The surface this nanobody covers is part helix and part loop. A helical stretch offers greasy side chains among serines, a histidine and an arginine, and the neighbouring loops add more hydrophobic groups and some exposed backbone. It belongs to a zinc ribbon domain-containing protein from Alphaproteobacteria, and the sequence here may be just one domain. All structures and effects on binding described below come from computation, and none has been measured.

Target sequence: MSLLCQSCGMPFSRSGLAHGHESDGSPSADYCALCYDGGVFLQPAMKRTSMQHLVMHSFEREGWPNAAAWAATRHIAFLKRWRGTKTPQT

Starting nanobody: QVQLVESGGGSVQAGGSLRLSCAASGSPLSRYTFGWFRQAPGKEREGVAALSGRLGVTYYANSVKGRFTVSLDNAKNTVYLQMNSLKPEDTALYYCAALKALTDRPLDESVYNYWGQGTQVTVSA

Predicted structure:
Amino acid sequence: MSLLCQSCGMPFSRSGLAHGHESDGSPSADYCALCYDGGVFLQPAMKRTSMQHLVMHSFEREGWPNAAAWAATRHIAFLKRWRGTKTPQT
Amino acid sequence: QVQLVESGGGSVQAGGSLRLSCAASGSPLSRYTFGWFRQAPGKEREGVAALSGRLGVTYYANSVKGRFTVSLDNAKNTVYLQMNSLKPEDTALYYCAALKALTDRPLDESVYNYWGQGTQVTVSA
Repeated sequence: MSLLCQSCGMPFSRSGLAHGHESDGSPSADYCALCYDGGVFLQPAMKRTSMQHLVMHSFEREGWPNAAAWAATRHIAFLKRWRGTKTPQT
Repeated sequence: QVQLVESGGGSVQAGGSLRLSCAASGSPLSRYTFGWFRQAPGKEREGVAALSGRLGVTYYANSVKGRFTVSLDNAKNTVYLQMNSLKPEDTALYYCAALKALTDRPLDESVYNYWGQGTQVTVSA
């Protein structure tokens, strides 16, 4: 089980982010319920930069300066969903 | 499954305020992105405001920025739309919608799966 959702980068926790599910109903080891269900990404056309901006906006809402929010979201590029070639899954 | 019920609509004179409520039942707010949409007679439905229940991020149409505020109350499992400085152009049927996902298109009605029945807002000159 990954410690972070490999799509949005948010941590899994006991009271927080639920795992998504594969098409057979088993829990995804890698992806949260806000990004993934039924074996597919819920927004399959979303670009990596769009995910980064969404999460940056969340940090800024919490009071982070823009530069710090930018720095805190660079790791998204290395998550399983976004790394490698064009469309690692569909 | 989430069920959505809007309330708080009514008639108000221009310059007035109303607060719409969207009571969500069946699931925590943190599982959803919520959107407020409106449809005036003879027009297409348009996105007004949205909020990510997980991230707390808010979005507004340019026509309502500075006048409308979207918020939530987790204890009441309710999403709010505070509408200030109302204009006759704001007259419409207002809908609450929900999407069980993150989205980069929060004001696009086509991404939303769950809809309330709507509440009427009428702003007289």

Residues are numbered sequentially along each chain, not by an antibody scheme. At the start, the binder's CDR2 (R54 to V57) lies across the target's M10, nearby loops and the helix from L54 to R61. In CDR3, A101, L102 and D104 reach the target's C8, L34, L42, M46, S50 and L54. Each variant is built on and compared with the reference, the best design up to that point.

Y59D, in CDR2, is predicted to bind better. The tyrosine only grazes the target's L54 and H57, and the aspartate makes no lasting contact. Meanwhile the binder's V57 gains contact with target L54, and its R54 loses target L17. Removing a bulky ring may let the loop settle closer to the helix. This variant becomes the reference.

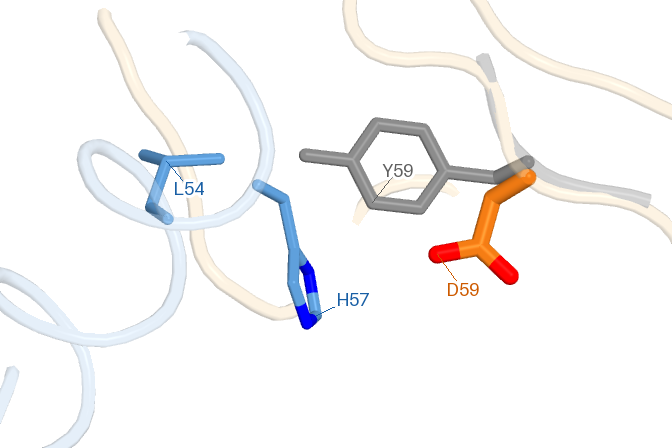
Y59D beside target L54 and H57, with the old side chain in gray, the new one in orange and target residues in blue. Each close-up shows one of several predicted models, with close polar atoms joined by dashes; the text goes by what most predictions agree on, which may be fewer bonds.

With L102F+T103R in CDR3, predicted binding is sharply reduced. The leucine nestles among the target's C8, L34 and L54 and forms a backbone-to-backbone hydrogen bond with L34, while the threonine skims Q43, M46 and L54. The variant has no reliable modelled placement, and this result alone cannot assign blame to either replacement.

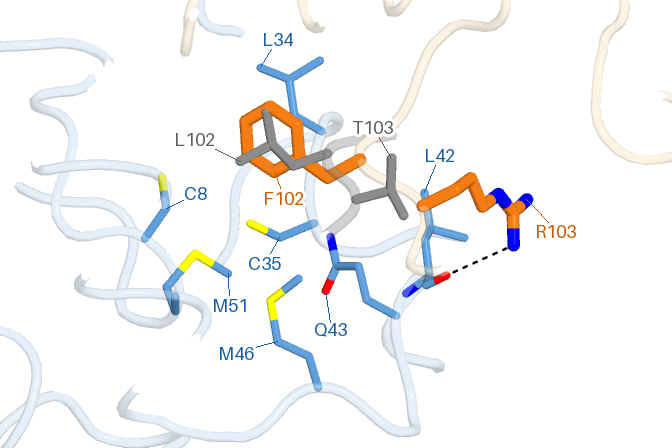
L102F+T103R among target residues including C8, L34, Q43 and M46.

R54L leaves predicted binding essentially unchanged. This CDR2 arginine rests on the target's M10 and L34 and hydrogen bonds to the backbone of S15. Leucine keeps L34 and bonds to R14 through its own backbone, apparently an even trade. The reference keeps its arginine.

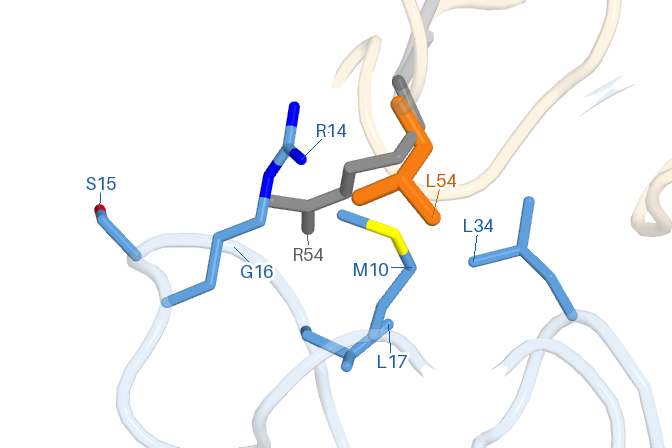
R54L with target M10, R14, S15 and L34.

T103R alone is expected to be a much weaker binder. A small residue that only brushes the target's Q43, M46 and L54 becomes long and charged, and the complex can no longer be modelled with confidence. The threonine's light contacts do little to explain so large a drop.

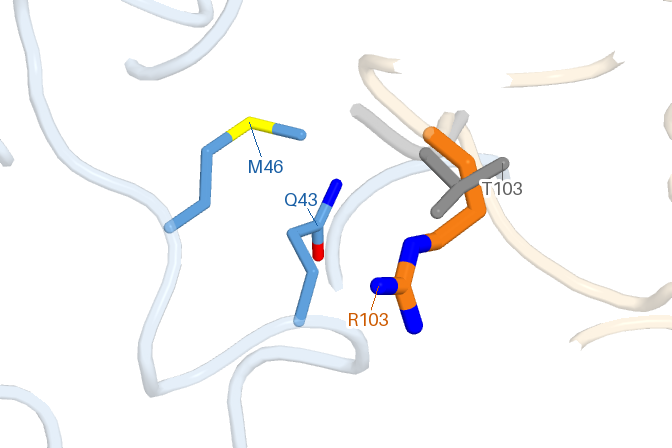
T103R near target Q43 and M46.

For S52F, in CDR2, the predicted effect is strongly negative. The serine has no stable contact with the target, yet phenylalanine leaves the binding geometry uncertain. A large ring may crowd the loop that holds the contacting residues.

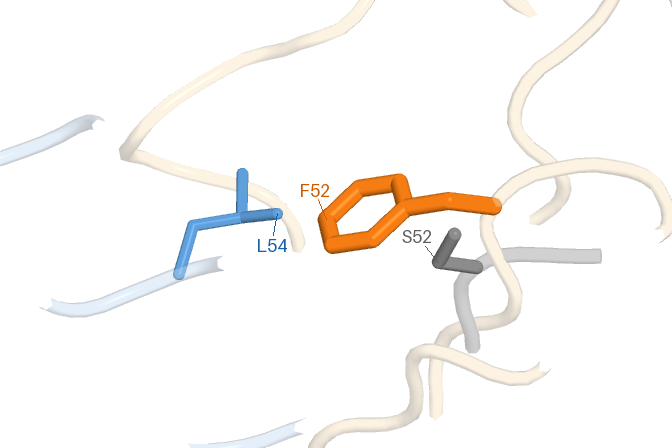
S52F near target L54.

L55V is predicted to bind far worse. This CDR2 leucine lies against the target's M10, L54 and S58, with its backbone hydrogen bonded to S58. With valine, no dependable arrangement emerges. Being shorter and branched next to the backbone, it probably cannot fill the same space.

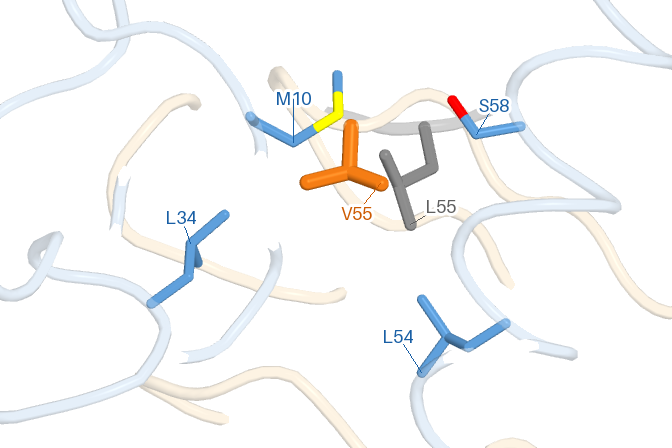
L55V with target M10, L34, L54 and S58.

A101V also greatly reduces predicted binding. The CDR3 alanine sets its methyl group against the target's L42, whereas the valine variant cannot be placed with confidence. The fit may be too close for anything larger.

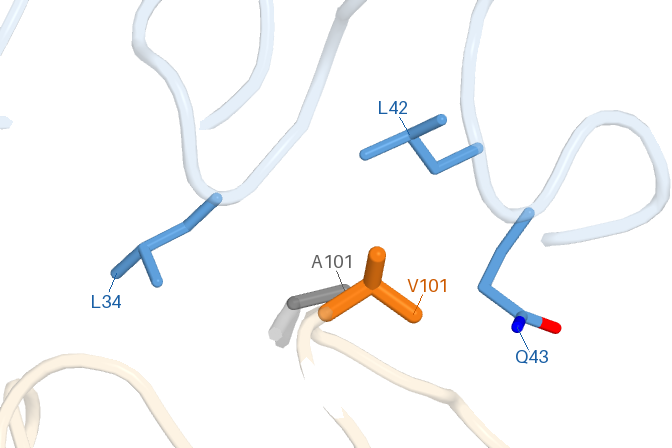
A101V with target L34, L42 and Q43.

R54L+T103R is expected to be a stronger binder. The binder's new L54 gives up the target's M10 and S15, keeps L34, adds L17 and makes a backbone hydrogen bond to R14. R103 only skims the target's Q43, M46 and L54, as threonine did. Separately, one replacement was neutral and the other very harmful in the predictions, so the gain belongs to the pair, and the contacts do not reveal why. Both are carried into the new reference.

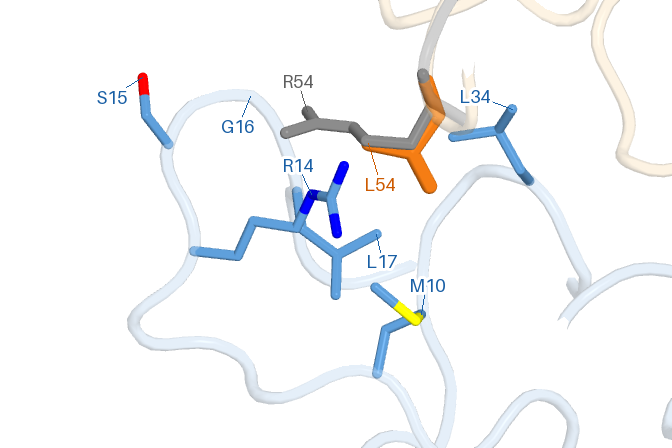
The R54L half of the pair, with target M10, R14, S15, L17 and L34.

L102F, now by itself, has a large negative predicted effect. In this reference the leucine retains its hydrophobic contacts and its backbone pairing with target L34, and its backbone also bonds to target Q43. Phenylalanine again yields no trustworthy complex. The space among the target's C8, L34 and L54 seems to suit a leucine better than a broad, rigid ring.

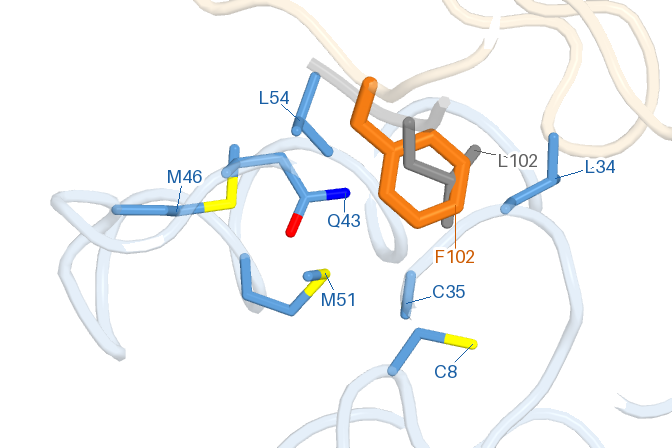
L102F among target residues including C8, L34, Q43 and L54.

Predicted binding is heavily reduced by D104T. The CDR3 aspartate sits against the target's M46 and S50 and hydrogen bonds to S50, while threonine hardly reaches either. The binder's L102 also loses contact with target L54, although the binder's L54 gains some with target R14. The cost may come from a wider loosening of CDR3.

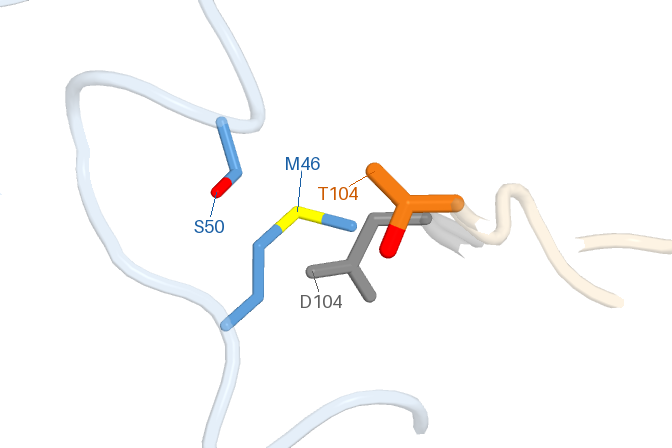
D104T with target M46 and S50.

A101H is predicted to bind much worse. The snug methyl contact with target L42 gives way to a complex too uncertain to interpret. Histidine and valine differ in polarity but both exceed alanine in size, which points to lack of room.

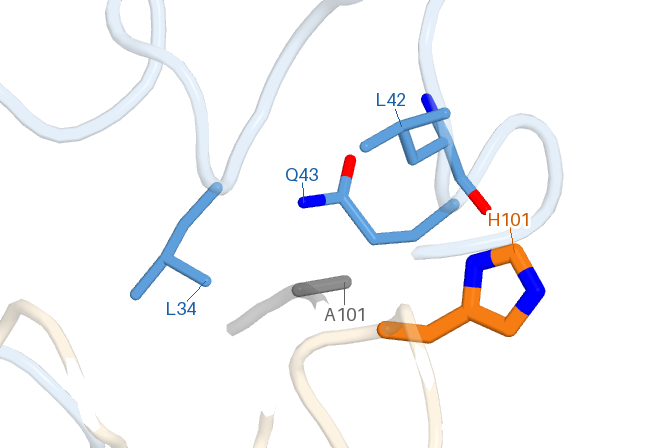
A101H with target L34, L42 and Q43.

S30L+T58D is expected to be a far weaker binder. In CDR1, the serine leans on the target's G16, whereas leucine only grazes L34. In CDR2, the threonine's faint contact with target R61 becomes an aspartate salt bridge. Neither replacement is tested separately, so the cause is unresolved, but an attractive charge pair clearly does not guarantee a better prediction.

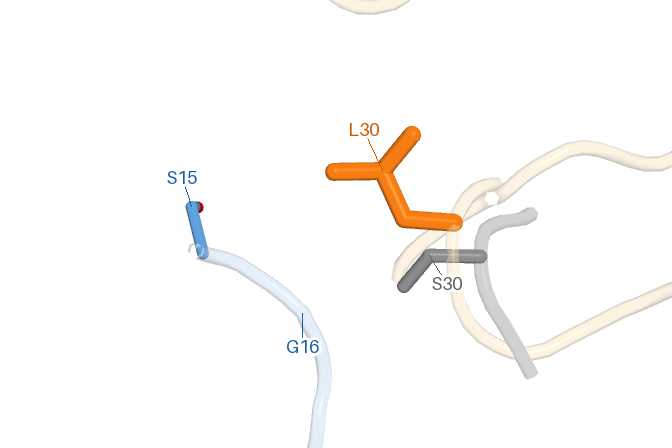
S30L, from the S30L+T58D variant, near target S15 and G16.

With D104P, the predicted effect is severely negative. The aspartate's contacts with target M46 and S50 are replaced by no clear binding arrangement. Proline restricts the backbone and threonine branches close to it, so both may disturb a loop shape that aspartate allows.

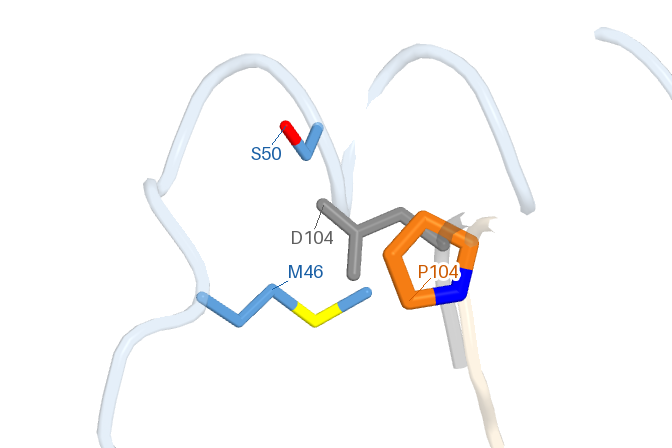
D104P with target M46 and S50.

G56Y+A101V is predicted to bind far worse. In the reference, the CDR2 glycine's backbone hydrogen bonds to target R61 and the alanine meets target L42. The variant cannot be positioned reliably. Since A101V already had that effect on an earlier reference, little can be concluded about tyrosine at 56.

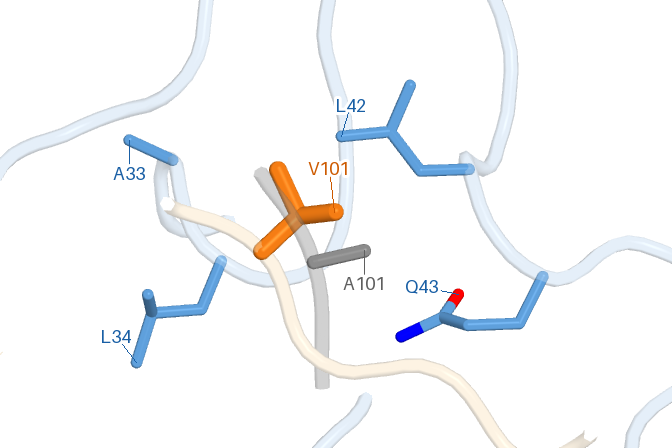
The A101V half of the pair, with target A33, L34, L42 and Q43.

R31Y, in CDR1, reduces predicted binding. The arginine lightly touches the target's A18 and L34, and the tyrosine settles against G16 instead. At the same time, the binder's L102 loses contact with target L54, so a gain at the edge may come at the expense of the core.

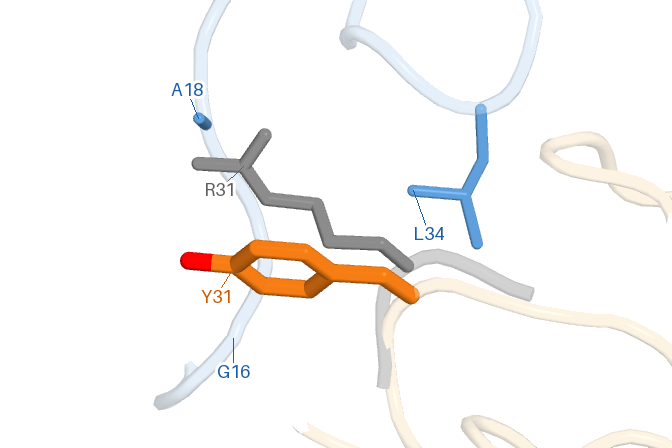
R31Y with target G16, A18 and L34.

L55W is expected to be a much weaker binder. Where leucine fits against the target's M10, L54 and S58, tryptophan produces no convincing complex. With both a smaller and a larger hydrophobic residue faring badly, shape appears to matter here as well as greasiness.

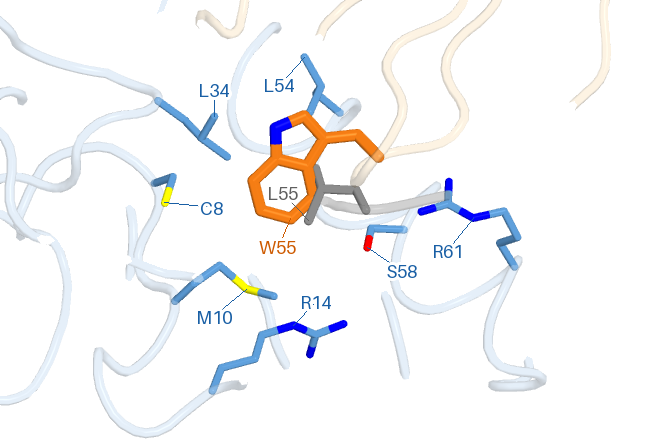
L55W among target residues including M10, L54, S58 and R61.

With L99V, in CDR3, predicted binding is improved. Neither leucine nor valine stays in contact with the target, so the effect is presumably indirect, perhaps through the loop's shape. The binder's R103 now rests against target Q43, while D104 loses both its packing and its hydrogen bond with target S50. That bond is therefore not required for a better prediction. This variant becomes the reference.

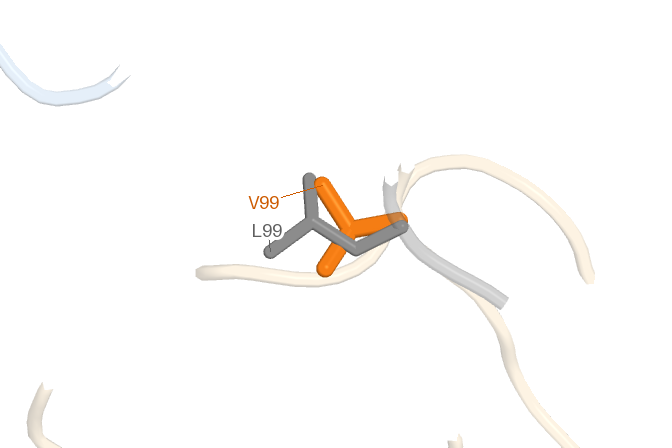
L99V, with no target residue close enough to be drawn.

S52F, repeated on this reference, is again predicted to bind far worse. The serine still makes no lasting target contact, and phenylalanine still leaves the complex poorly defined. The same result in a different background supports the idea that this position has little space.

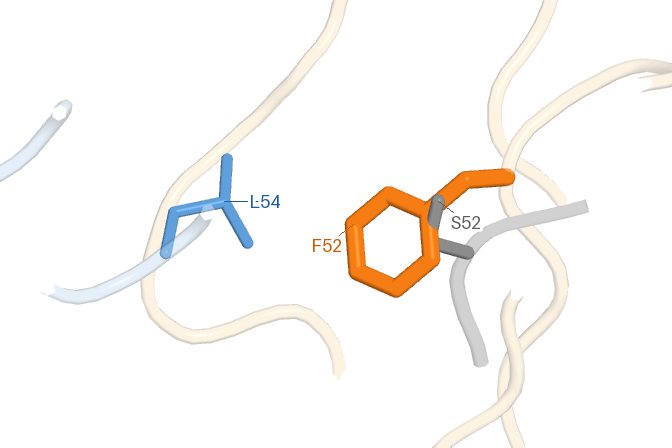
S52F near target L54.

The best design overall carries R54L+Y59D+L99V+T103R. It is predicted to bind far better than the starting nanobody, with moderate confidence in the modelled interface.

Its sequence: QVQLVESGGGSVQAGGSLRLSCAASGSPLSRYTFGWFRQAPGKEREGVAALSGLLGVTDYANSVKGRFTVSLDNAKNTVYLQMNSLKPEDTALYYCAAVKALRDRPLDESVYNYWGQGTQVTVSA

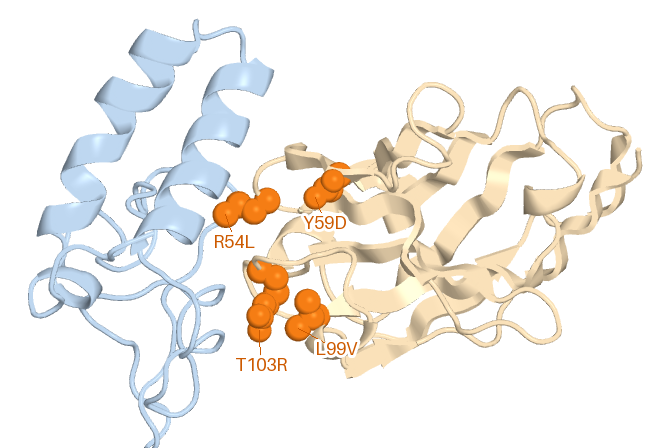
The whole final complex, with the target in pale blue, the binder in pale orange and the side chains that differ from the start as orange spheres.

For this target, the predictions favor closely fitted leucines at binder positions 55 and 102. L55 covers the target's M10, L54 and S58, while L102 sits among C8, L34 and L54 and anchors its backbone to L34 and Q43. Around them, the binder's V57 lies along the helix, and G56 and T58 hydrogen bond to target R61. Position 101 does best as a small alanine against target L42, and position 104 as an aspartate beside target M46.

The predictions also favor leucine at 54, against the target's L17 and L34, paired with arginine at 103, near target Q43. Aspartate at 59 and valine at 99 help without steady contacts of their own. They disfavor aromatic rings at binder positions 31, 52, 55 and 102, valine at 55, anything larger than alanine tried at 101, threonine or proline at 104, the S30L+T58D combination, and R103 without its partner leucine at 54.